# Tuning a minibinder against a *Desulfosporosinus* cofactor biosynthesis domain

The target is a dinitrogenase iron-molybdenum cofactor biosynthesis domain-containing protein from *Desulfosporosinus*: MAKKIAIPTNGEVLDAHFGRAAAFTVFEIEGQTARLVEVLSTVGLQHQHEGLANMFKNKGVEVLVCGGIGGGMINGLNAVGLQVVSGASGRVADVAQAYAEGKVVSTGSVCQHDHGHDHGHDHGHSCH

The starting design is a 64-residue minibinder: SYLVNRYEREFIRIYRRYGPRNPRARYYYRELRRLAEEMRGDPRARFEWEDLLDFLGVFRVPLQ

Here is the predicted structure of the unmutated complex.
Amino acid sequence: MAKKIAIPTNGEVLDAHFGRAAAFTVFEIEGQTARLVEVLSTVGLQHQHEGLANMFKNKGVEVLVCGGIGGGMINGLNAVGLQVVSGASGRVADVAQAYAEGKVVSTGSVCQHDHGHDHGHDHGHSCH
Amino acid sequence: SYLVNRYEREFIRIYRRYGPRNPRARYYYRELRRLAEEMRGDPRARFEWEDLLDFLGVFRVPLQ
């Protein structure tokens, strides 16, 4: 079962401004290997009347791997079925490979019912 | 801003259930674009403006 991930891209490097990135690089994850399958230009989205979230769904992208992202945006993406892995940086090929090897740890969606931060800030100190 | 946050939540609710071509989704998207234009160039709203631009890019809808 192959999983597809997308990484906001500026040249060959992860673009920290994912929402306005000019391109996204799609990798297919199989086992512990990431294979580049497509580079998606955001310019074409205007022509197809598609936003980024809808394009990812149509391309079968399940995970966005990005740098920084706000909690409200994570919640929006989760609501439309996209998982978010944040805190990544560097070359997109290296990021994708690190993800495939389990070396990129998501804090996005998991941290909203978090665990060690039930100091009275979120519902549910018990992150299970 | 309360209005931006409210419109973002309502937009996502409609977008998720009915898709980006639903008239209510288009309405909220258009309003969010208008709010982004009102924030443009206001140094007090710079970070909120940048966040809203990211939101609009991710959830862009056809307006025609």
């Amino acid at each position: 079962m192959a999983k597809k991930i997308a990484i906001p891209t500026n040249g060959e490097v992860l673009d920290a401004h994912f929402g306005r990135a000019a391109a996204f690089t799609v990798f297919e994850i199989e086992g512990q290997t990431a294979r580049l399958v497509e580079v998606l230009s955001t310019v074409g989205l205007q022509h197809q009347h598609e936003g980024l979230a809808n394009m990812f769904k149509n391309k079968g992208v399940e995970v966005l791997v990005c740098g920084g992202i706000g909690g409200g945006m994570i919640n929006g993406l989760n609501a439309v079925g996209l998982q978010v892995v944040s805190g990544a940086s560097g070359r997109v090929a290296d990021v994708a490979q690190a993800y495939a090897e389990g070396k990129v740890v998501s804090t996005g969606s998991v941290c909203q019912h978090d665990h060690g931060h039930d100091h009275g800030h979120d519902h549910g100190h018990s992150c299970h | 801003s309360y209005l931006v946050n409210r419109y973002e939540r309502e937009f996502i609710r409609i977008y998720r259930r009915y898709g980006p071509r639903n008239p209510r989704a288009r309405y909220y998207y258009r309003e969010l674009r208008r709010l982004a234009e009102e924030m443009r160039g206001d140094p007090r709203a710079r970070f909120e403006w940048e966040d809203l631009l990211d939101f609009l890019g991710v959830f862009r809808v056809p307006l025609q």

The binder's helix 3 lies against the target's F18, G19, R20, L52, A53 and M73. The loop that follows reaches the target's E50, G51 and L77, while binder helix 1 rests on the target's G76, A79 and V80. All structures and binding effects here are model predictions, and experiments might show something different. Substitutions are always in the binder, and each design is compared with the working design, the best one so far.

## The loop after helix 3, and helix 1

The first design combines F59→W and P62→S. F59 lies against the target's A53, M73, G76, L77 and V80, while P62 only grazes its H49. The pair is worth a look because it is predicted to impair binding. No reliable pose emerges. Tryptophan may be too big for this nonpolar patch, or losing proline may loosen the loop.

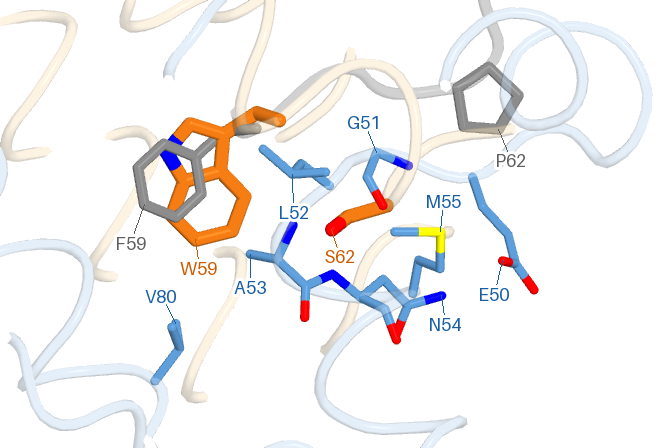
F59→W and P62→S, laid onto the earlier pose near target E50 to M55 and V80, with old side chains gray, new ones orange and target residues blue. In every panel, a dashed line is a polar contact in that particular model; some don't hold up in repeat predictions, and the text doesn't count them.

Next come I12→M and R60→N. I12 touches target G76, while R60 touches target E50 and forms a backbone hydrogen bond with target G51. The change seems to hurt predicted binding, and the model cannot place the binder with confidence. Asparagine lacks arginine's reach and charge, but either substitution could be responsible.

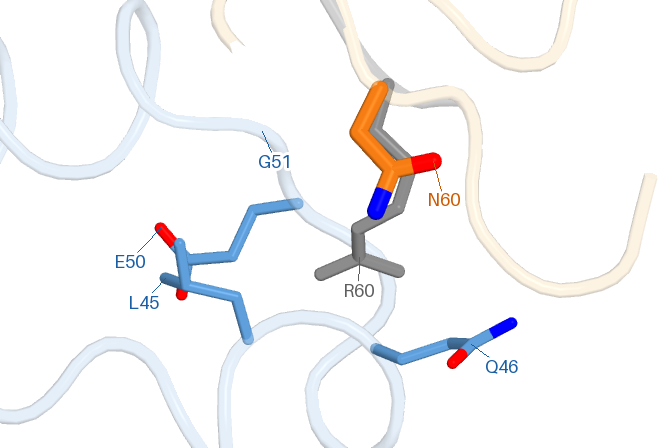
R60→N with target L45, Q46, E50 and G51.

## Helix 3 and the surface around target F18

D54→M replaces an aspartate that touches target G19 and forms a salt bridge with target R20. In silico, affinity improves over the starting design. M54 reaches the target's F18, G19, F24 and M73, and binder E50 takes over the salt bridge. Binder F47 gains contact with target H17, though V58 loses target F18. A flexible, nonpolar side chain probably suits this greasy pocket better than a charge that must shed water to enter. This becomes the working design.

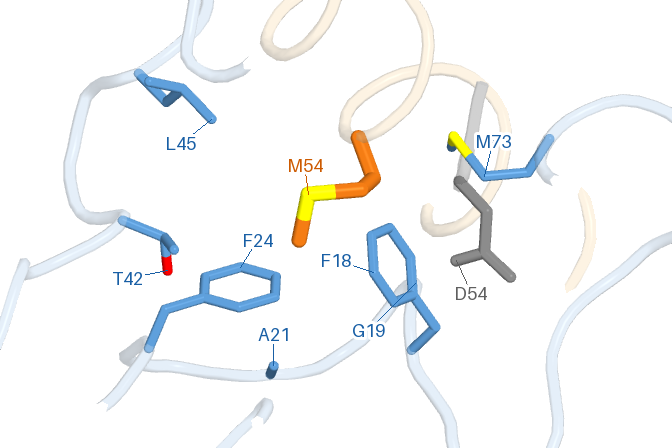
D54→M with target F18, G19, F24 and M73.

F47→Y is paired with V58→N. F47 rests on the target's H17 and R20. V58 touches the target's L52, A53 and M73 and makes backbone hydrogen bonds to the first two. If tested, this design should come out far behind the working design. It has no dependable pose. A polar amide among nonpolar neighbours is a plausible cause, although the tyrosine cannot be cleared.

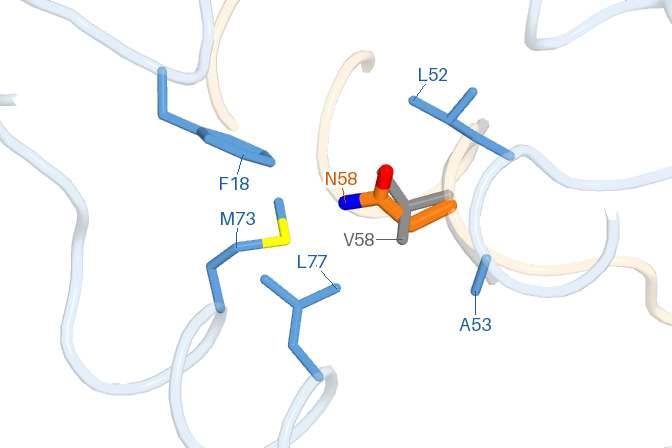
V58→N, laid onto the earlier pose, with target F18, L52, A53, M73 and L77.

V58→M changes the same valine, beside target L52, A53 and M73, on its own. It is predicted to improve binding. M58 keeps those contacts and the backbone hydrogen bonds, and adds the target's F18, F56 and L77, while binder F59 slips off target V80. The longer side chain apparently fills nonpolar space that valine cannot reach. M58 is carried forward.

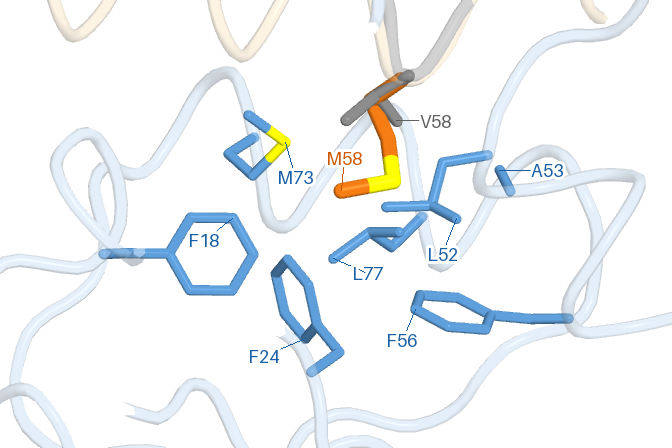
V58→M with target F18, L52, A53, F56, M73 and L77.

## Across helices 1 and 3

I12→M returns, now with G57→M. I12 sits on target G76, and G57 offers only a backbone hydrogen bond to target L52. In the model, the change seems to help. M12 still touches G76, and M57 keeps the hydrogen bond while leaning on target Q46 and L52. Binder F59 regains target V80 and loses target M73. Replacing glycine may steady helix 3, but neither substitution can claim the credit alone. Both join the working design.

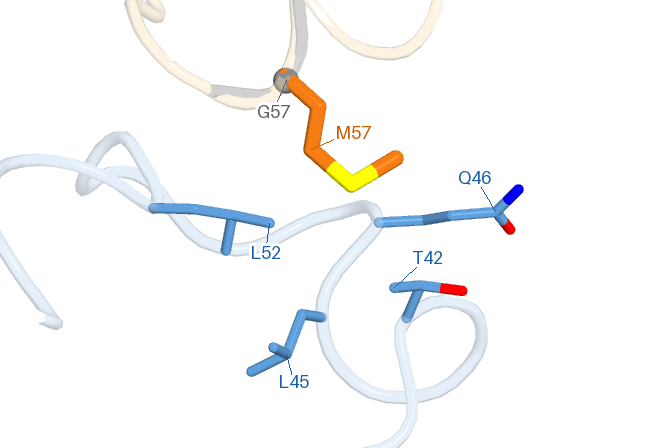
G57→M with target T42, L45, Q46 and L52.

M12→Y and R16→F put aromatic rings at positions that touch target G76 and A79, respectively. Computed affinity declines sharply. Both contacts persist, and Y12 adds contact with target G72 and a hydrogen bond to its backbone. Binder F59 replaces F55 against target M73. The contacts do not explain so large a loss, though two rigid rings may sit awkwardly against these small target residues.

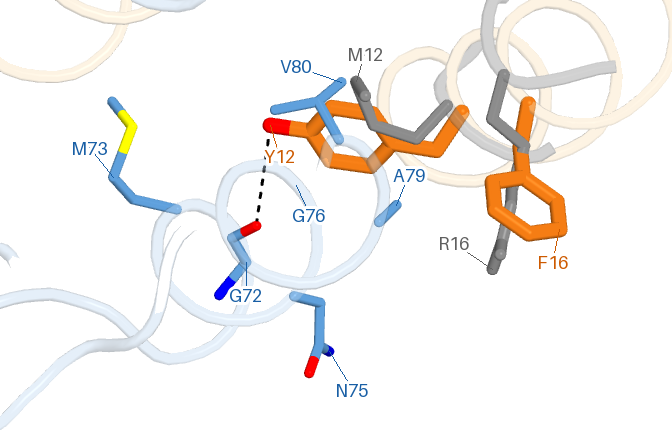
M12→Y and R16→F with target G72, G76, A79 and V80.

M54→L and F55→Q alter neighbours in helix 3. M54 fills the pocket formed by target F18, G19, F24 and M73, and F55 also touches M73. This design is expected to fall far behind the working design, and the model finds no convincing pose. Branched leucine may fit the pocket poorly, glutamine may be too polar a partner for M73, or both.

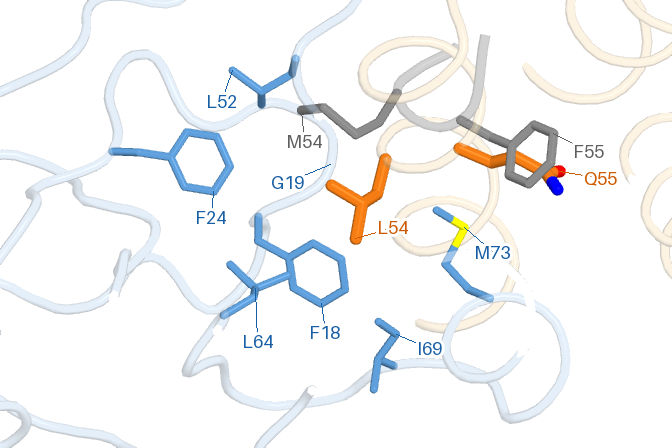
M54→L and F55→Q with target F18, G19, F24 and M73.

## The rim, from target R20 to the Q48 loop

E50→Y comes with R60→T. Binder E50 forms the salt bridge with target R20. R60 by now lies along target Q48 and H49 and hydrogen-bonds to the backbone of target Q46 and Q48. The pair is predicted to impair binding. Y50 touches R20 without pairing charges, and T60 merely brushes the target loop. Binder F47 loses target H17, while F59 gains target M73. Weaker contacts at either substituted position could account for the decline.

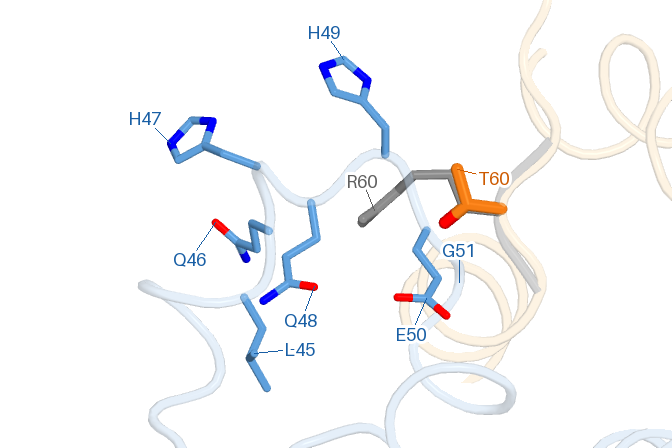
R60→T with target Q46, Q48, H49, E50 and G51.

R60→V alone replaces the arginine that meets target Q46, Q48 and H49. The change seems to hurt modelled binding. V60 touches target E50 and G51 instead, without arginine's hydrogen bonds. A short side chain branched next to the backbone may fit this loop poorly.

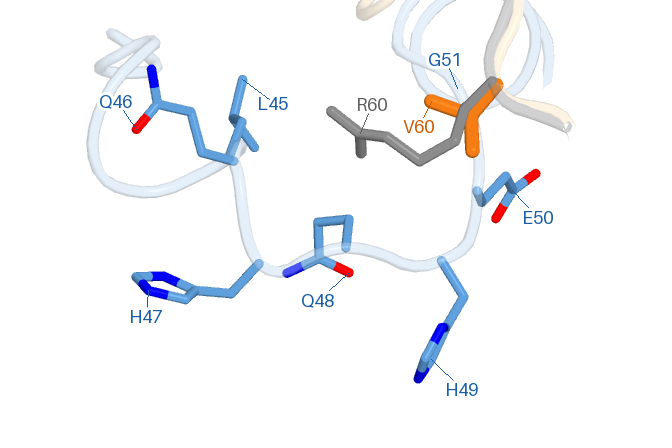
R60→V with target Q46, Q48, H49, E50 and G51.

## Near target G72 and M73

E8→Q removes the charge from a helix 1 residue that only skims target G72. In silico, affinity is on par with the working design. Q8 is just as peripheral, and binder E50 picks up a contact with target H17. The charge here appears dispensable, but E8 stays.

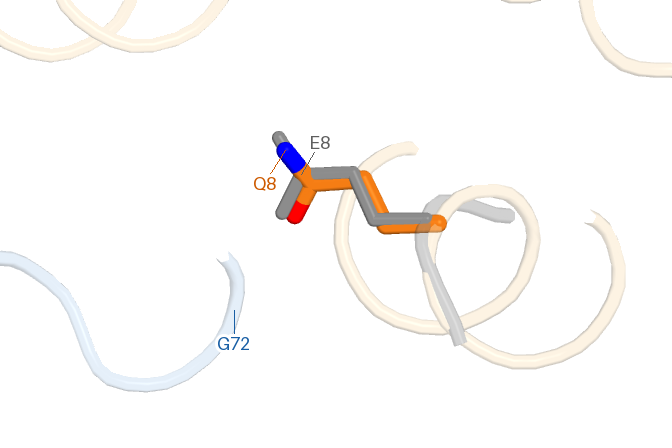
E8→Q with target G72.

F55→W enlarges the ring resting on target M73. If tested, it should trail the working design by a wide margin. W55 keeps that contact and adds a hydrogen bond to the M73 backbone, while binder R60 loses its bond to target Q46. The bulkier ring may nudge helix 3 out of its best position, at a cost that a new hydrogen bond does not repay.

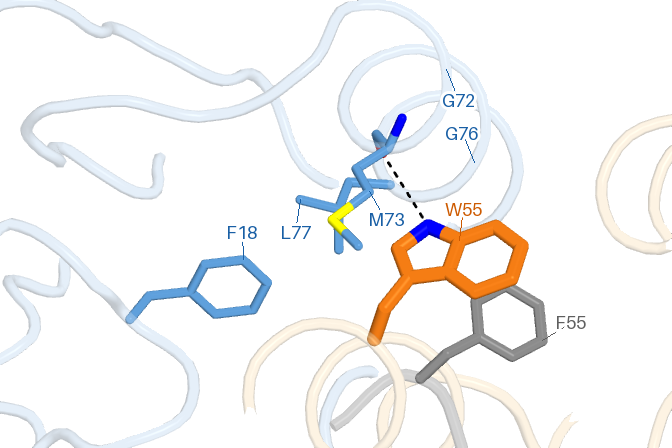
F55→W with target F18, G72, M73, G76 and L77.

## Around target H49, H17 and F18

R60→L revisits the arginine lying against target Q46, Q48 and H49. It is not predicted to move binding appreciably. L60 touches target H49 and E50 with no hydrogen bonds, so arginine's bonds and charge appear replaceable. Since valine does worse, reach or branching may matter more. The working design keeps R60.

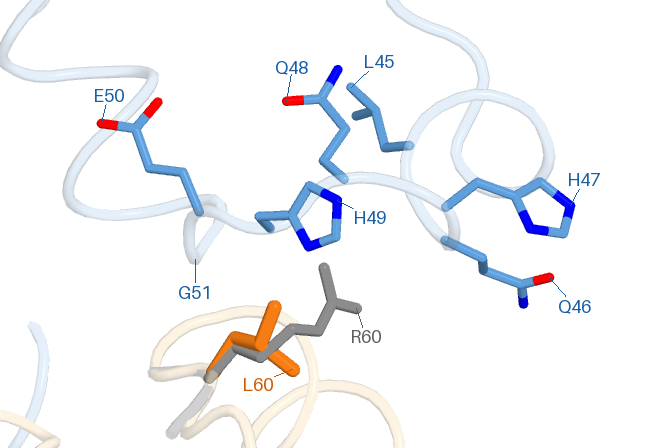
R60→L with target Q46, Q48, H49 and E50.

D51→N changes a residue that hydrogen-bonds to target H17. The change seems to do nothing to predicted binding. N51 preserves the bond, while binder E50 gains target H17 and F59 gains target M73. A similarly shaped neutral group probably serves the histidine just as well. D51 is retained.

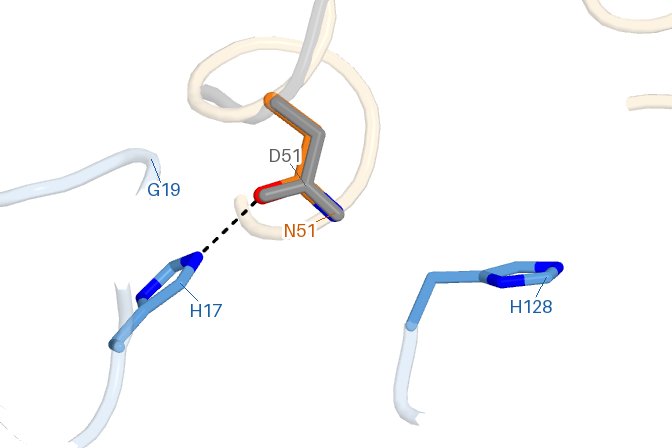
D51→N with target H17, G19 and H128.

M54→D restores the original aspartate where methionine touches target F18, G19, F24 and M73. Computed affinity falls far below that of the working design. D54 touches only G19. Binder F47 and D51 lose their contacts with target H17, and binder E50 no longer packs against target R20. This suggests that M54 both fills its pocket and seats the neighbouring part of helix 3.

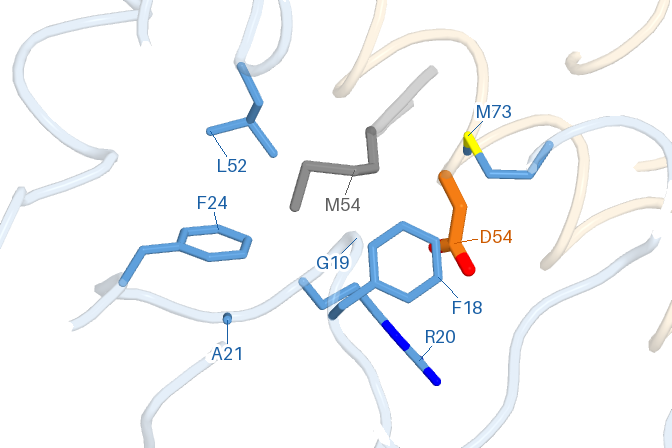
M54→D with target F18, G19, R20, F24 and M73.

## Helix 1 beside target G72

E8→I puts a nonpolar, branched residue at the position that skims target G72. It should come out far behind the working design, according to the model. I8 makes the same glancing contact, so the interface offers no explanation. Isoleucine may be less comfortable in this helix than glutamate or glutamine.

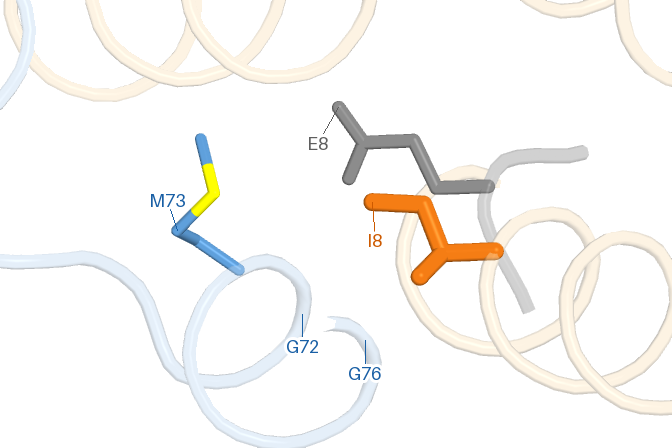
E8→I with target G72, M73 and G76.

E8→D shortens that same glutamate near target G72 by one carbon. It is predicted to impair binding severely. The pose shifts, with D8 touching target G70 and hydrogen-bonding to the backbone of target G71 and G72. Binder F11 and M12 move onto G72, and F11 also meets target M73, but helix 1 loses the target's G76, A79 and V80. Aspartate, like isoleucine, favors helices less than glutamate or glutamine does, and its new bonds may also draw the helix out of place.

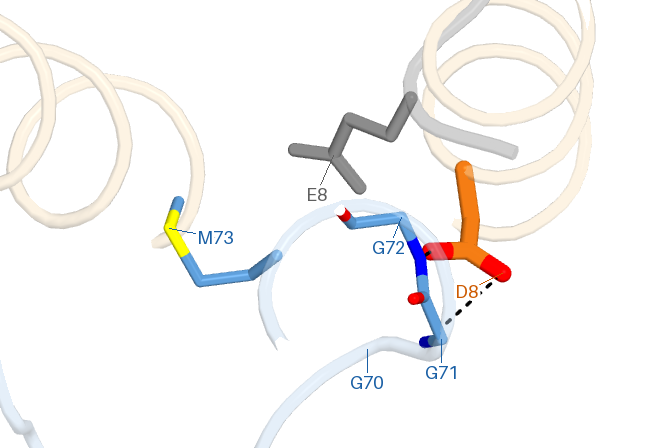
E8→D with target G70, G71, G72 and M73, the old binder laid onto the new pose.

## Helix 3 beside target L52

M57→I replaces the methionine that touches target Q46 and L52. The change seems to leave predicted binding about where it is. I57 loses both packing contacts but keeps the backbone hydrogen bond to L52, which suggests that the packing adds little. M57 remains.

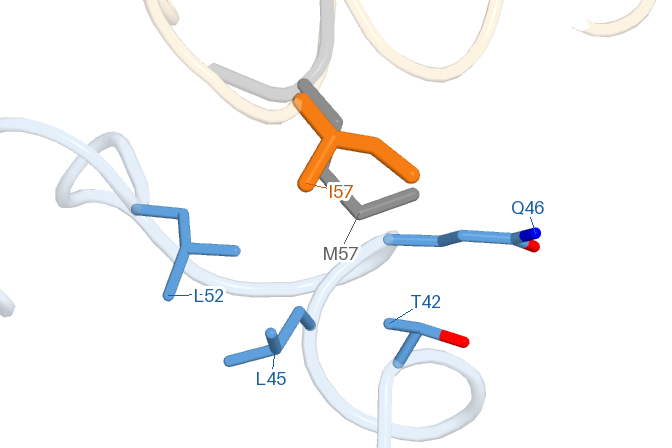
M57→I with target T42, L45, Q46 and L52.

M57→A trims that side chain, which lies against target Q46 and L52, to a methyl group. In silico, affinity is level with the working design. A57 retains both contact with L52 and the backbone bond. The earlier gain from I12→M with G57→M therefore probably does not depend on a long side chain at 57. It could come from removing glycine, from M12, or from both. The working design is unchanged.

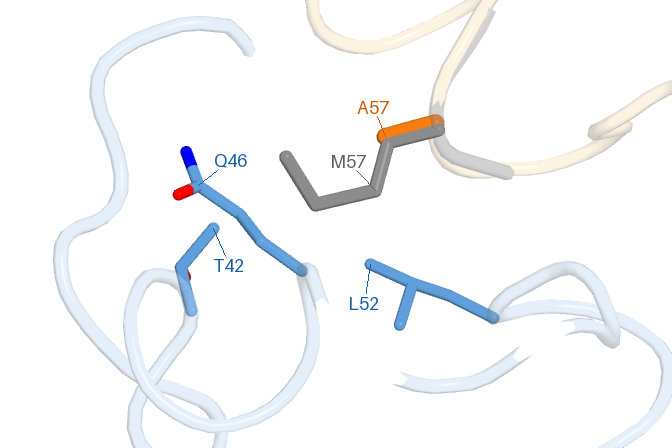
M57→A with target T42, Q46 and L52.

## The whole interface

The best design carries I12→M, D54→M, G57→M and V58→M. It is predicted to bind far better than the starting design, with a confidently modelled interface: SYLVNRYEREFMRIYRRYGPRNPRARYYYRELRRLAEEMRGDPRARFEWEDLLMFLMMFRVPLQ

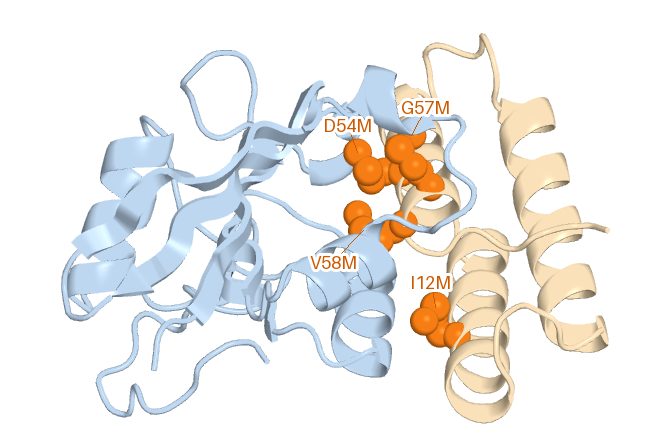
The final complex, with the target pale blue, the binder pale orange and the side chains that differ from the start as orange spheres.

The predictions favor a binder anchored by long, flexible, nonpolar side chains at 54 and 58. Methionine at these positions covers the target's F18, F24, L52, F56, M73 and L77, while the binder's backbone at 57 and 58 hydrogen-bonds to target L52 and A53. Phenylalanines at 55 and 59 flank this core, and M12, Y15 and R16 hold helix 1 against the target's G76, V80 and A79.

At the rim, the predictions support keeping binder E50 opposite target R20, although it is never changed alone. They accept aspartate or asparagine at 51, arginine or leucine at 60, and methionine, isoleucine or alanine at 57. Position 8 does best with a long, polar, helix-friendly residue, glutamate or glutamine.

They argue against aspartate at 54, tryptophan at 55, valine at 60, and isoleucine or aspartate at 8. Polar residues at 55 or 58, leucine at 54, and larger or added rings at 12, 16 and 59 are also suspect, though each appears only alongside another substitution.